User: The target is the transcriptional regulator MraZ from Bacillota.

Target sequence: MFIGEYSHVLDAKGRMFMPAKFRDELGEKFIVTIGLDRCLFVFPTETFQIYKEKLDAISLANRDARNFTRFFFAGAGECELDKQGRIMLPQKLRTYARLEKDVTVVGVSGRIELWNTEDWEKEHSIENFSPDEFSEKMELLGF

Starting binder: MSKAEKIAEKHFREANRLARLADALIRKKPGLSDKEKEALFNEAQLKLQIEAVKKSVEEFKNQ

Advisor: All structures and effects on binding here are computed estimates, untested by experiment.

User: Does swapping the binder's arginine 20 to asparagine compromise recognition of the target?

Advisor: Yes, predicted recognition suffers badly. In the binder's first helix, Arg20 forms salt bridges with the target's Asp37, Glu113 and Glu123 and rests against Val108 and Trp120. The variant has no reliably modeled placement, but short, neutral asparagine probably cannot satisfy that acidic cluster. The starting design remains the parent.

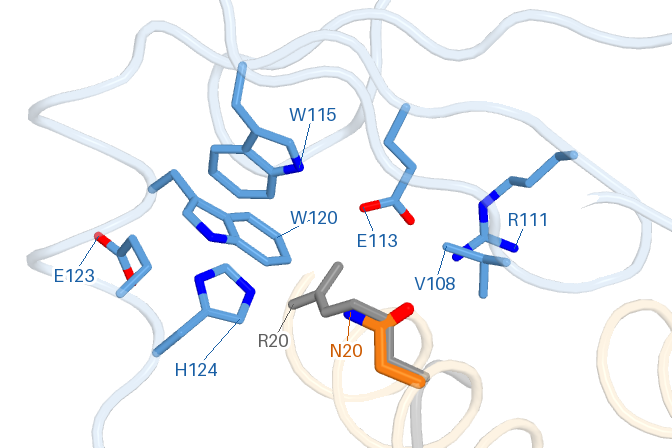
Arginine 20 to asparagine, with the old side chain gray, the new one orange, and target residues including Glu113, Trp120 and Glu123 blue. Each close-up shows one of several predicted models, with close polar atoms joined by dashes; the text follows the consensus of the predictions, so the two can differ.

User: With alanine 44 to aspartate, would the binder hold the target more firmly?

Advisor: No, far less firmly, by prediction. Ala44, in the second helix, lies against the target's Phe143. How the variant would sit is uncertain, but a carboxylate is likely costly to bury beside that ring. The parent stays.

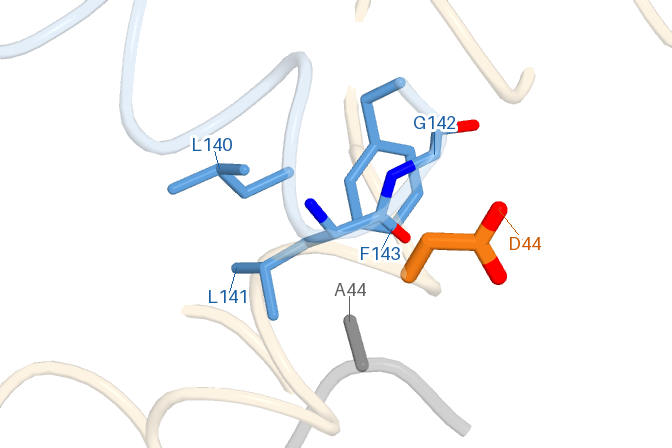
Alanine 44 to aspartate, overlaid on the parent's pose near target Leu141 and Phe143.

User: How does arginine 20 to glutamine alter recognition?

Advisor: Predicted recognition worsens, so arginine stays. Gln20 hydrogen bonds to the target's Glu113 and His124, but all three salt bridges disappear. Neutral hydrogen bonds seem an incomplete substitute for positive charge here.

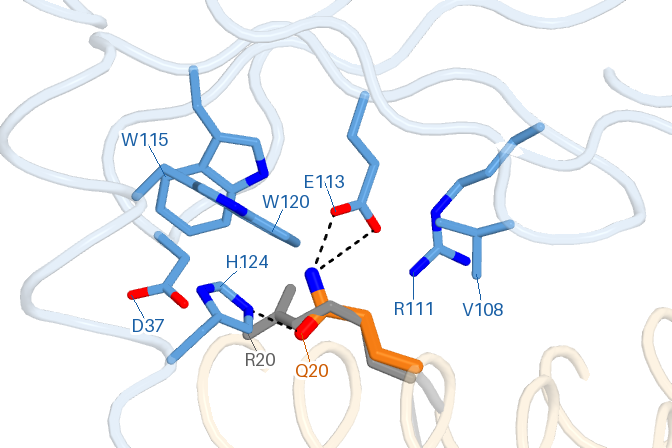
Arginine 20 to glutamine, with target Asp37, Glu113 and His124.

User: Rate serine 56 to alanine for its effect on binding.

Advisor: Most likely neutral, according to the prediction. Both side chains touch the target's Phe68, suggesting that the hydroxyl adds little. The parent keeps serine.

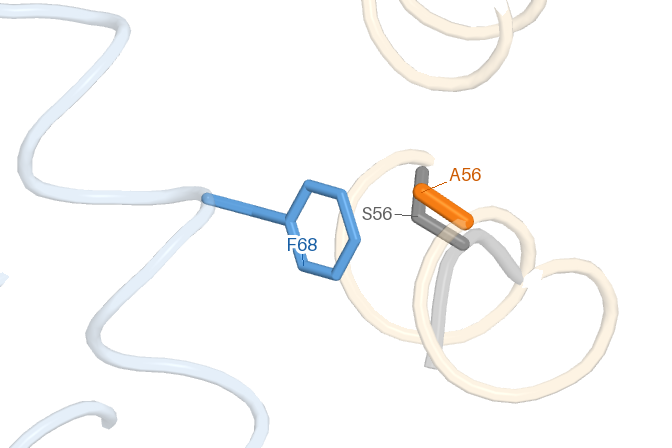
Serine 56 to alanine, beside target Phe68.

User: Do arginine 20 to tyrosine and asparagine 42 to leucine together compromise recognition?

Advisor: Yes, severely in the prediction, and neither is kept. Tyrosine lacks the charge behind Arg20's salt bridges, while leucine cannot reproduce Asn42's hydrogen bond to the target's Tyr51. Either loss could matter, and no trustworthy arrangement of the complex emerges.

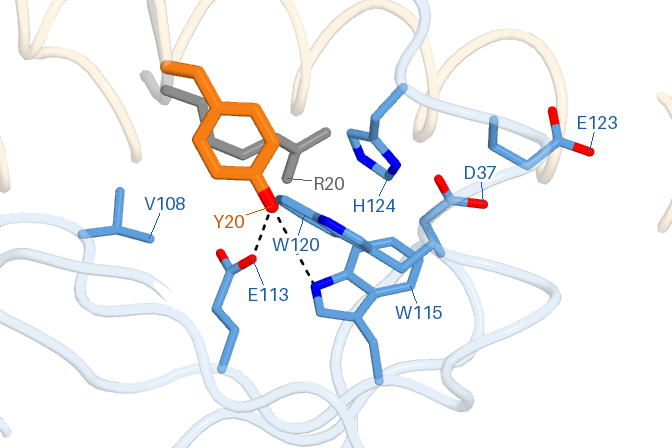
Arginine 20 to tyrosine, with target Asp37, Glu113 and Trp120.

User: Would pairing arginine 20 to tyrosine with arginine 27 to isoleucine give a firmer hold?

Advisor: No, a much weaker hold is expected, so the parent stands. The swaps remove the charge facing the acidic cluster and replace Arg27, which leans on the target's Ile3. Again the binder cannot be placed reliably. The shared Tyr20 is the natural suspect, though neither variant isolates it.

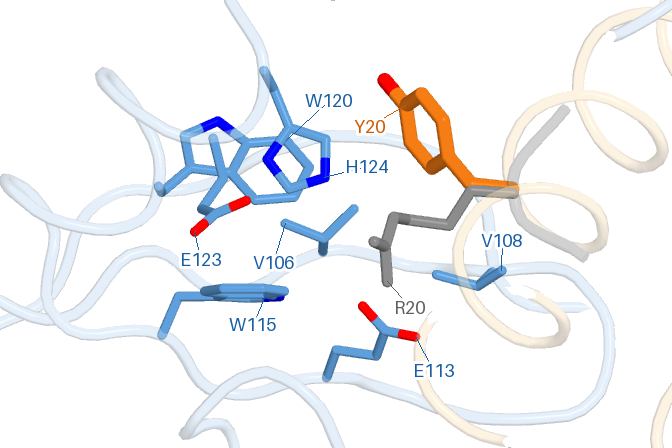
Arginine 20 to tyrosine, with target Val108, Glu113 and Glu123.

User: How does arginine 27 to methionine alter recognition?

Advisor: Predicted recognition is essentially unchanged. Met27 preserves the contact with the target's Ile3 and adds one with its Met1, so this position appears not to need a charge. The swap is not carried forward.

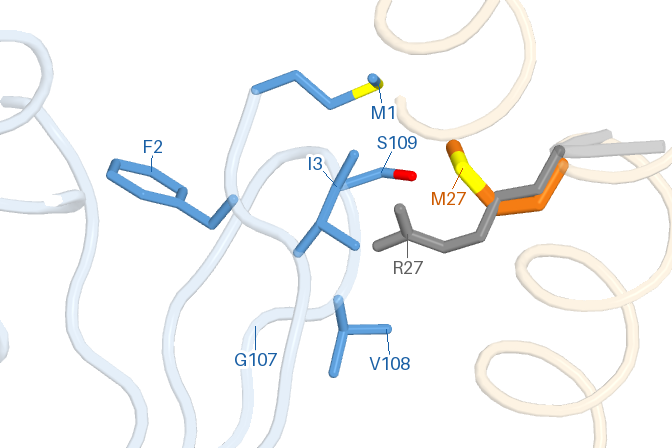
Arginine 27 to methionine, near target Met1 and Ile3.

User: Rate leucine 21 to methionine combined with isoleucine 50 to glutamine.

Advisor: Probably neutral, as modeled. Met21 lies against the target's Phe129 and Phe134, as leucine does, and Gln50 retains the contact with target Ile58. Some packing is added elsewhere, while binder Asn16 loses its hydrogen bond to target Asp37. The parent is unchanged.

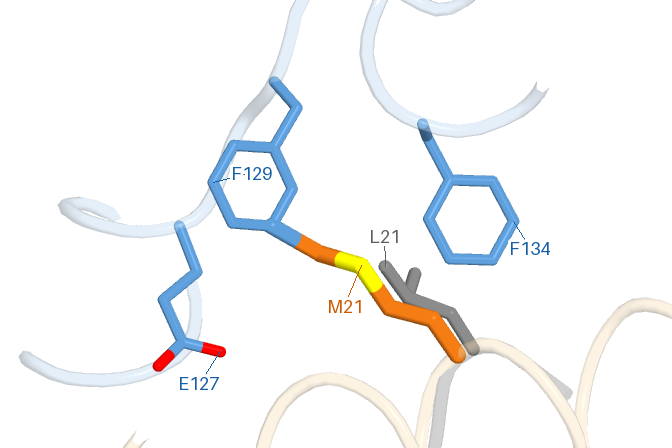
Leucine 21 to methionine, with target Phe129 and Phe134.

User: Do alanine 4 to glutamate and leucine 21 to glutamine compromise recognition?

Advisor: No, predicted recognition improves, and this variant becomes the parent. Where Ala4 touches only the target's Phe68, Glu4 also reaches Phe71, plausibly through its longer carbon stem. Gln21 keeps target Phe134 but leaves Phe129, and binder Ala8 loses target Phe68. With such mixed changes, neither swap can take sole credit.

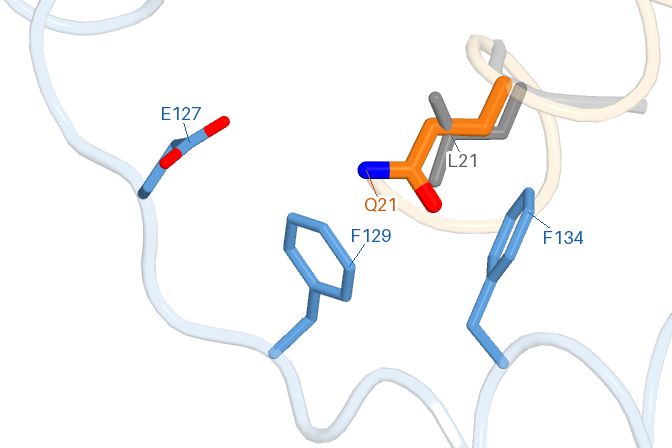
Leucine 21 to glutamine, with target Glu127, Phe129 and Phe134.

User: With alanine 24 to lysine, glutamine 49 to methionine and phenylalanine 60 to tyrosine, would the binder hold more firmly?

Advisor: Yes, more firmly by prediction, and all three enter the parent. Met49 keeps the target's Phe72 and trades Tyr51 for Leu55, nonpolar neighbors that should suit methionine. Tyr60 stays against target Phe68, and position 24 has no lasting contact before or after. Binder Lys47 also gains a hydrogen bond to the backbone of target Leu141. The individual contributions remain unresolved.

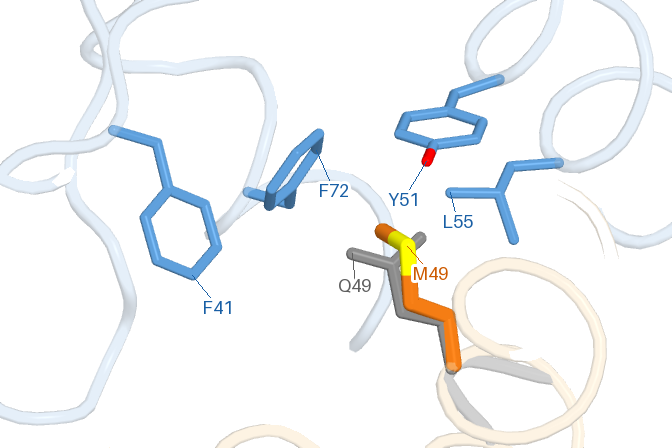
Glutamine 49 to methionine, among target Tyr51, Leu55 and Phe72.

User: How does lysine 61 to arginine alter recognition?

Advisor: Modeled recognition stays about the same. Arginine packs less against the target's Asp64 but preserves the salt bridge to it, so either positive residue seems adequate. The parent retains lysine.

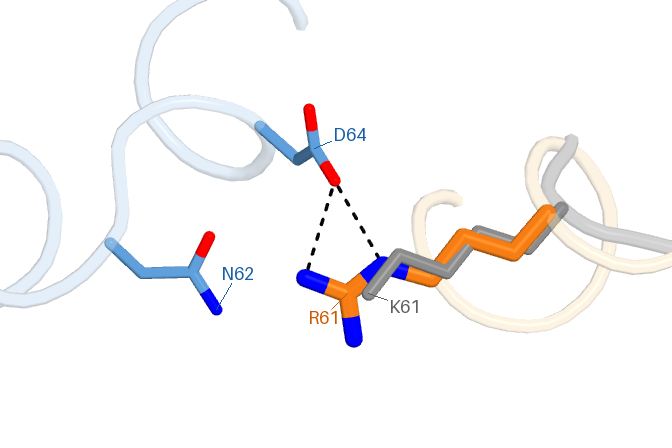
Lysine 61 to arginine, near target Asn62 and Asp64.

User: Rate arginine 20 to glutamine together with leucine 48 to phenylalanine.

Advisor: Very harmful, the prediction suggests, and both are dropped. Gln20 again exchanges the salt bridges for hydrogen bonds to the target's Glu113 and His124, and binder Asn16 loses its hold on target Asp37. Phe48 keeps target Leu141 and adds Met138, but that extra packing apparently cannot compensate.

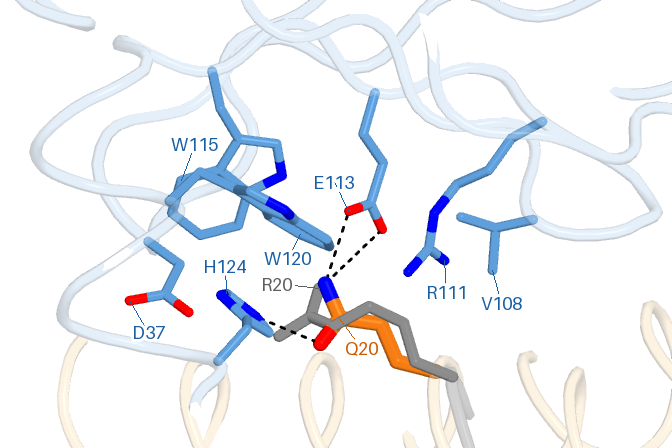
Arginine 20 to glutamine, among target Asp37, Glu113, Trp120 and His124.

User: Do leucine 18 to histidine and glutamine 45 to arginine compromise recognition?

Advisor: Yes, predicted recognition falls sharply, so the parent stays. Leu18 rests on the target's Lys137, whereas His18 only grazes it, Glu133 and Phe134. Arg45 adds packing against target Phe43, but replaces Gln45's hydrogen bond to target Arg111 with a close approach of two positive charges. Repulsion and looser packing at position 18 may both contribute.

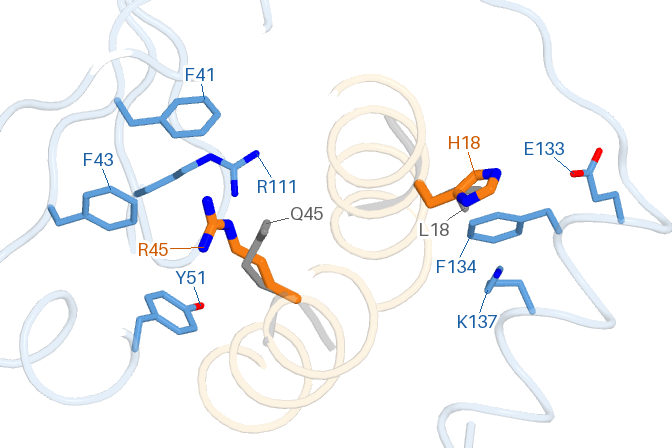
Glutamine 45 to arginine and leucine 18 to histidine, with target Tyr51, Arg111 and Lys137.

User: Would arginine 13 to asparagine plus valine 57 to phenylalanine make the hold firmer?

Advisor: No, the computed hold is weaker, and neither is kept. Asn13 adds hydrogen bonds to the target's Asp37, which Arg13 simply lies against, but binder Asn16 loses its bond to the backbone of target Gly35. Phe57 retains target Asp64 and Phe68 while losing Ala65. The binder's Glu4 and Ile7 also part from target Phe71 and Phe68, respectively, perhaps because the larger ring crowds this area.

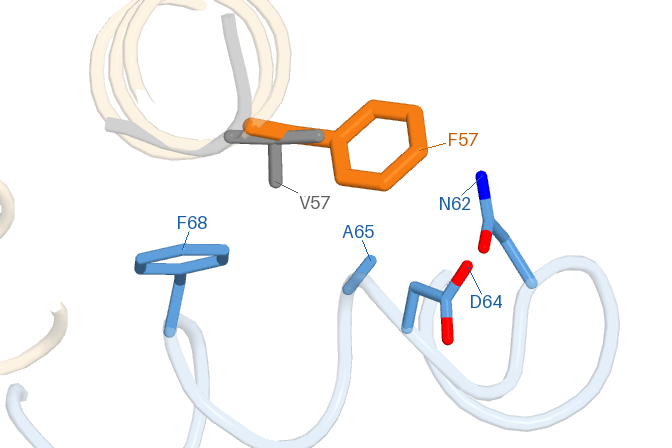
Valine 57 to phenylalanine, beside target Asp64, Ala65 and Phe68.

User: How does aspartate 23 to serine alter recognition?

Advisor: Predicted recognition improves, and Ser23 joins the parent. Like aspartate, it touches the target's Val108 and hydrogen bonds to Ser109, though the bond to that residue's backbone goes. Binder Ala22 and Ala44 gain contacts with target Phe143 and Leu141, respectively, while two other hydrogen bonds to the target's backbone disappear. The contacts do not clearly explain the gain, but a small, neutral residue may be easier to bury.

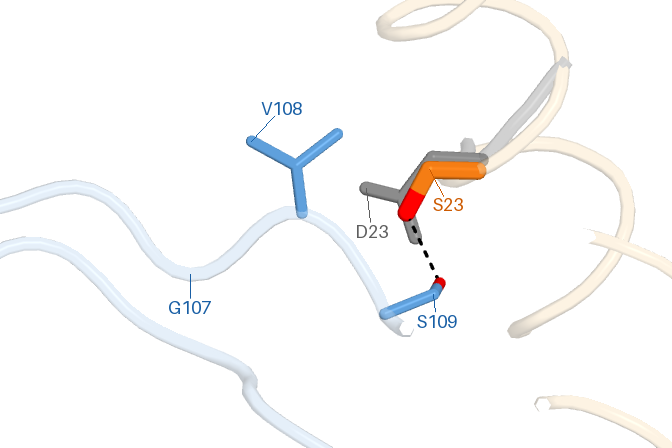
Aspartate 23 to serine, with target Gly107, Val108 and Ser109.

User: Rate the combination of phenylalanine 12 to leucine, methionine 49 to histidine and tyrosine 60 to aspartate.

Advisor: Most likely very harmful, as modeled, so the parent stands. Leu12 keeps the target's Leu36 but loses Phe72. Asp60 gives up tyrosine's contact with target Phe68, and binder Glu4 and Ile7 leave that ring too. His49 retains methionine's partners and adds a hydrogen bond to target Tyr51. Poorer coverage of the target's aromatic patch is a plausible combined cause.

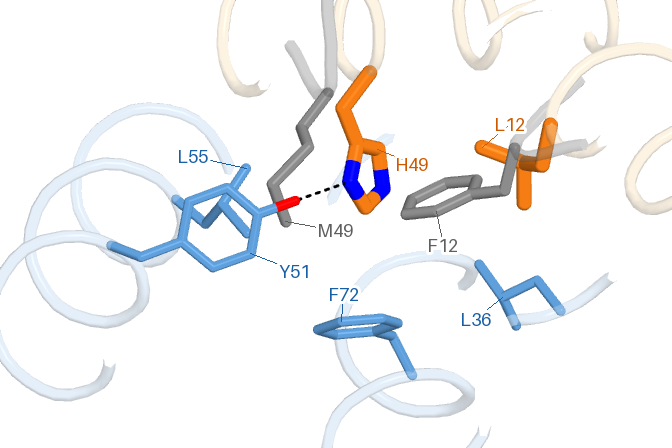
Methionine 49 to histidine and phenylalanine 12 to leucine, with target Leu36, Tyr51, Leu55 and Phe72.

User: Does glutamate 38 to valine compromise recognition?

Advisor: No, recognition is predicted to improve, making this the new parent. Glu38 sits near the target's similarly charged Glu25. Valine removes that likely repulsion and offers a nonpolar surface to target Met1. Binder Ser23 also gains a hydrogen bond to the backbone of target Ser109, although some packing on target Leu141 is lost.

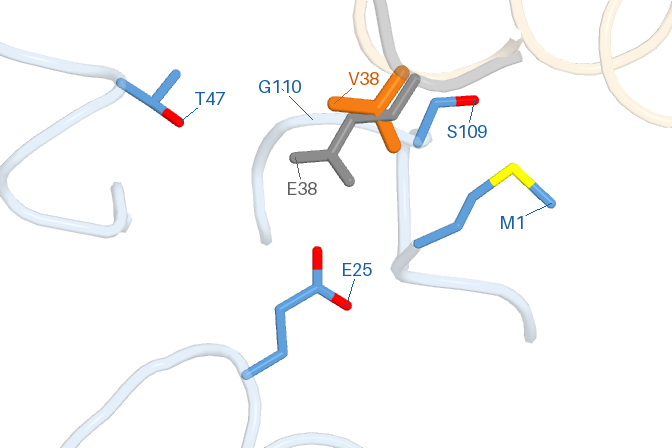
Glutamate 38 to valine, near target Met1 and Glu25.

User: With glutamate 4 to aspartate, glutamate 43 to leucine and valine 57 to alanine, would the binder hold more firmly?

Advisor: No, less firmly in the prediction, and none is kept. Asp4 still meets the target's Phe68 and Phe71, and position 43 has no persistent contact either way. Ala57 keeps target Asp64 and Phe68 but loses Ala65, as Phe57 does. Valine may be the better fit, though neither replacement is tried alone.

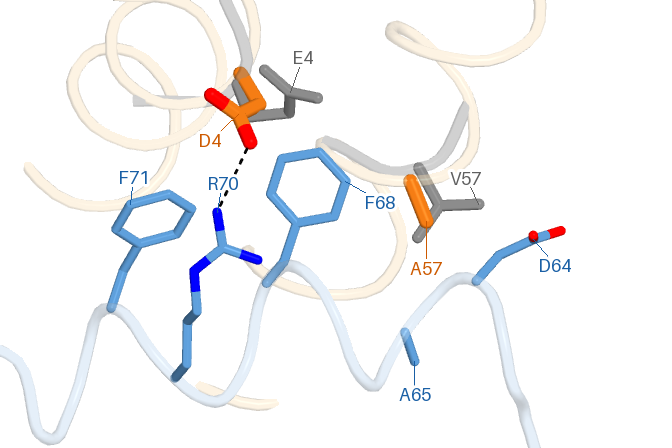
Valine 57 to alanine and glutamate 4 to aspartate, with target Asp64, Ala65, Phe68 and Phe71.

User: Which design is best overall?

Advisor: The parent carrying Val38, which has a confidently modeled interface and is predicted to bind far better than the start. It also inherits Glu4, Gln21, Ser23, Lys24, Met49 and Tyr60.

Its sequence: MSKEEKIAEKHFREANRLARQASKLIRKKPGLSDKEKVALFNEAQLKLMIEAVKKSVEEYKNQ

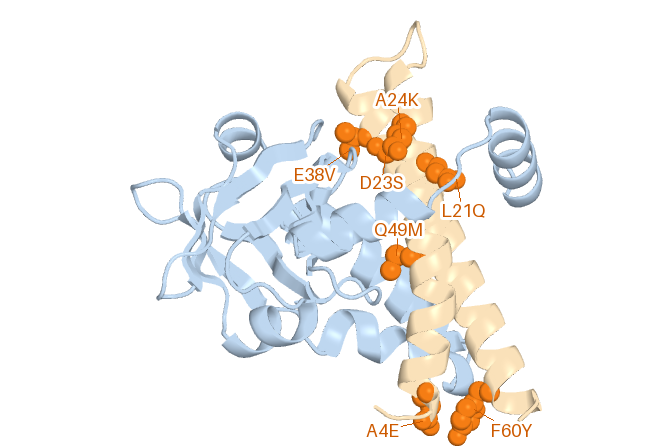
The final complex, with the target pale blue, the binder pale orange and side chains that differ from the start as orange spheres.

User: What does this target want from a binder?

Advisor: Most clearly, the predictions favor arginine at binder position 20, reaching the target's Asp37, Glu113, Glu123 and, in the final design, Glu127. Every variant replacing it fares worse. The best design also keeps neutral hydrogen bonding groups: Asn16 for target Gly35 and Asp37, Asn42 for target Tyr51, and Gln45 for target Arg111.

They also favor covering the target's Phe68, Phe71 and Phe72. The best design uses Glu4, nonpolar Met49, medium-sized Val57 and aromatic Tyr60 there, with Phe12 against target Leu36, though that evidence comes from combined swaps. Single swaps support small, neutral serine at binder position 23 and valine at 38, while positions 27, 56 and 61 tolerate the replacements tried alone.

The predictions argue against aspartate in place of the binder's small Ala44 beside target Phe143, against thinning the packing on the aromatic patch, and against placing like charges near the target's Glu25 or, probably, opposite its Arg111 at binder position 45.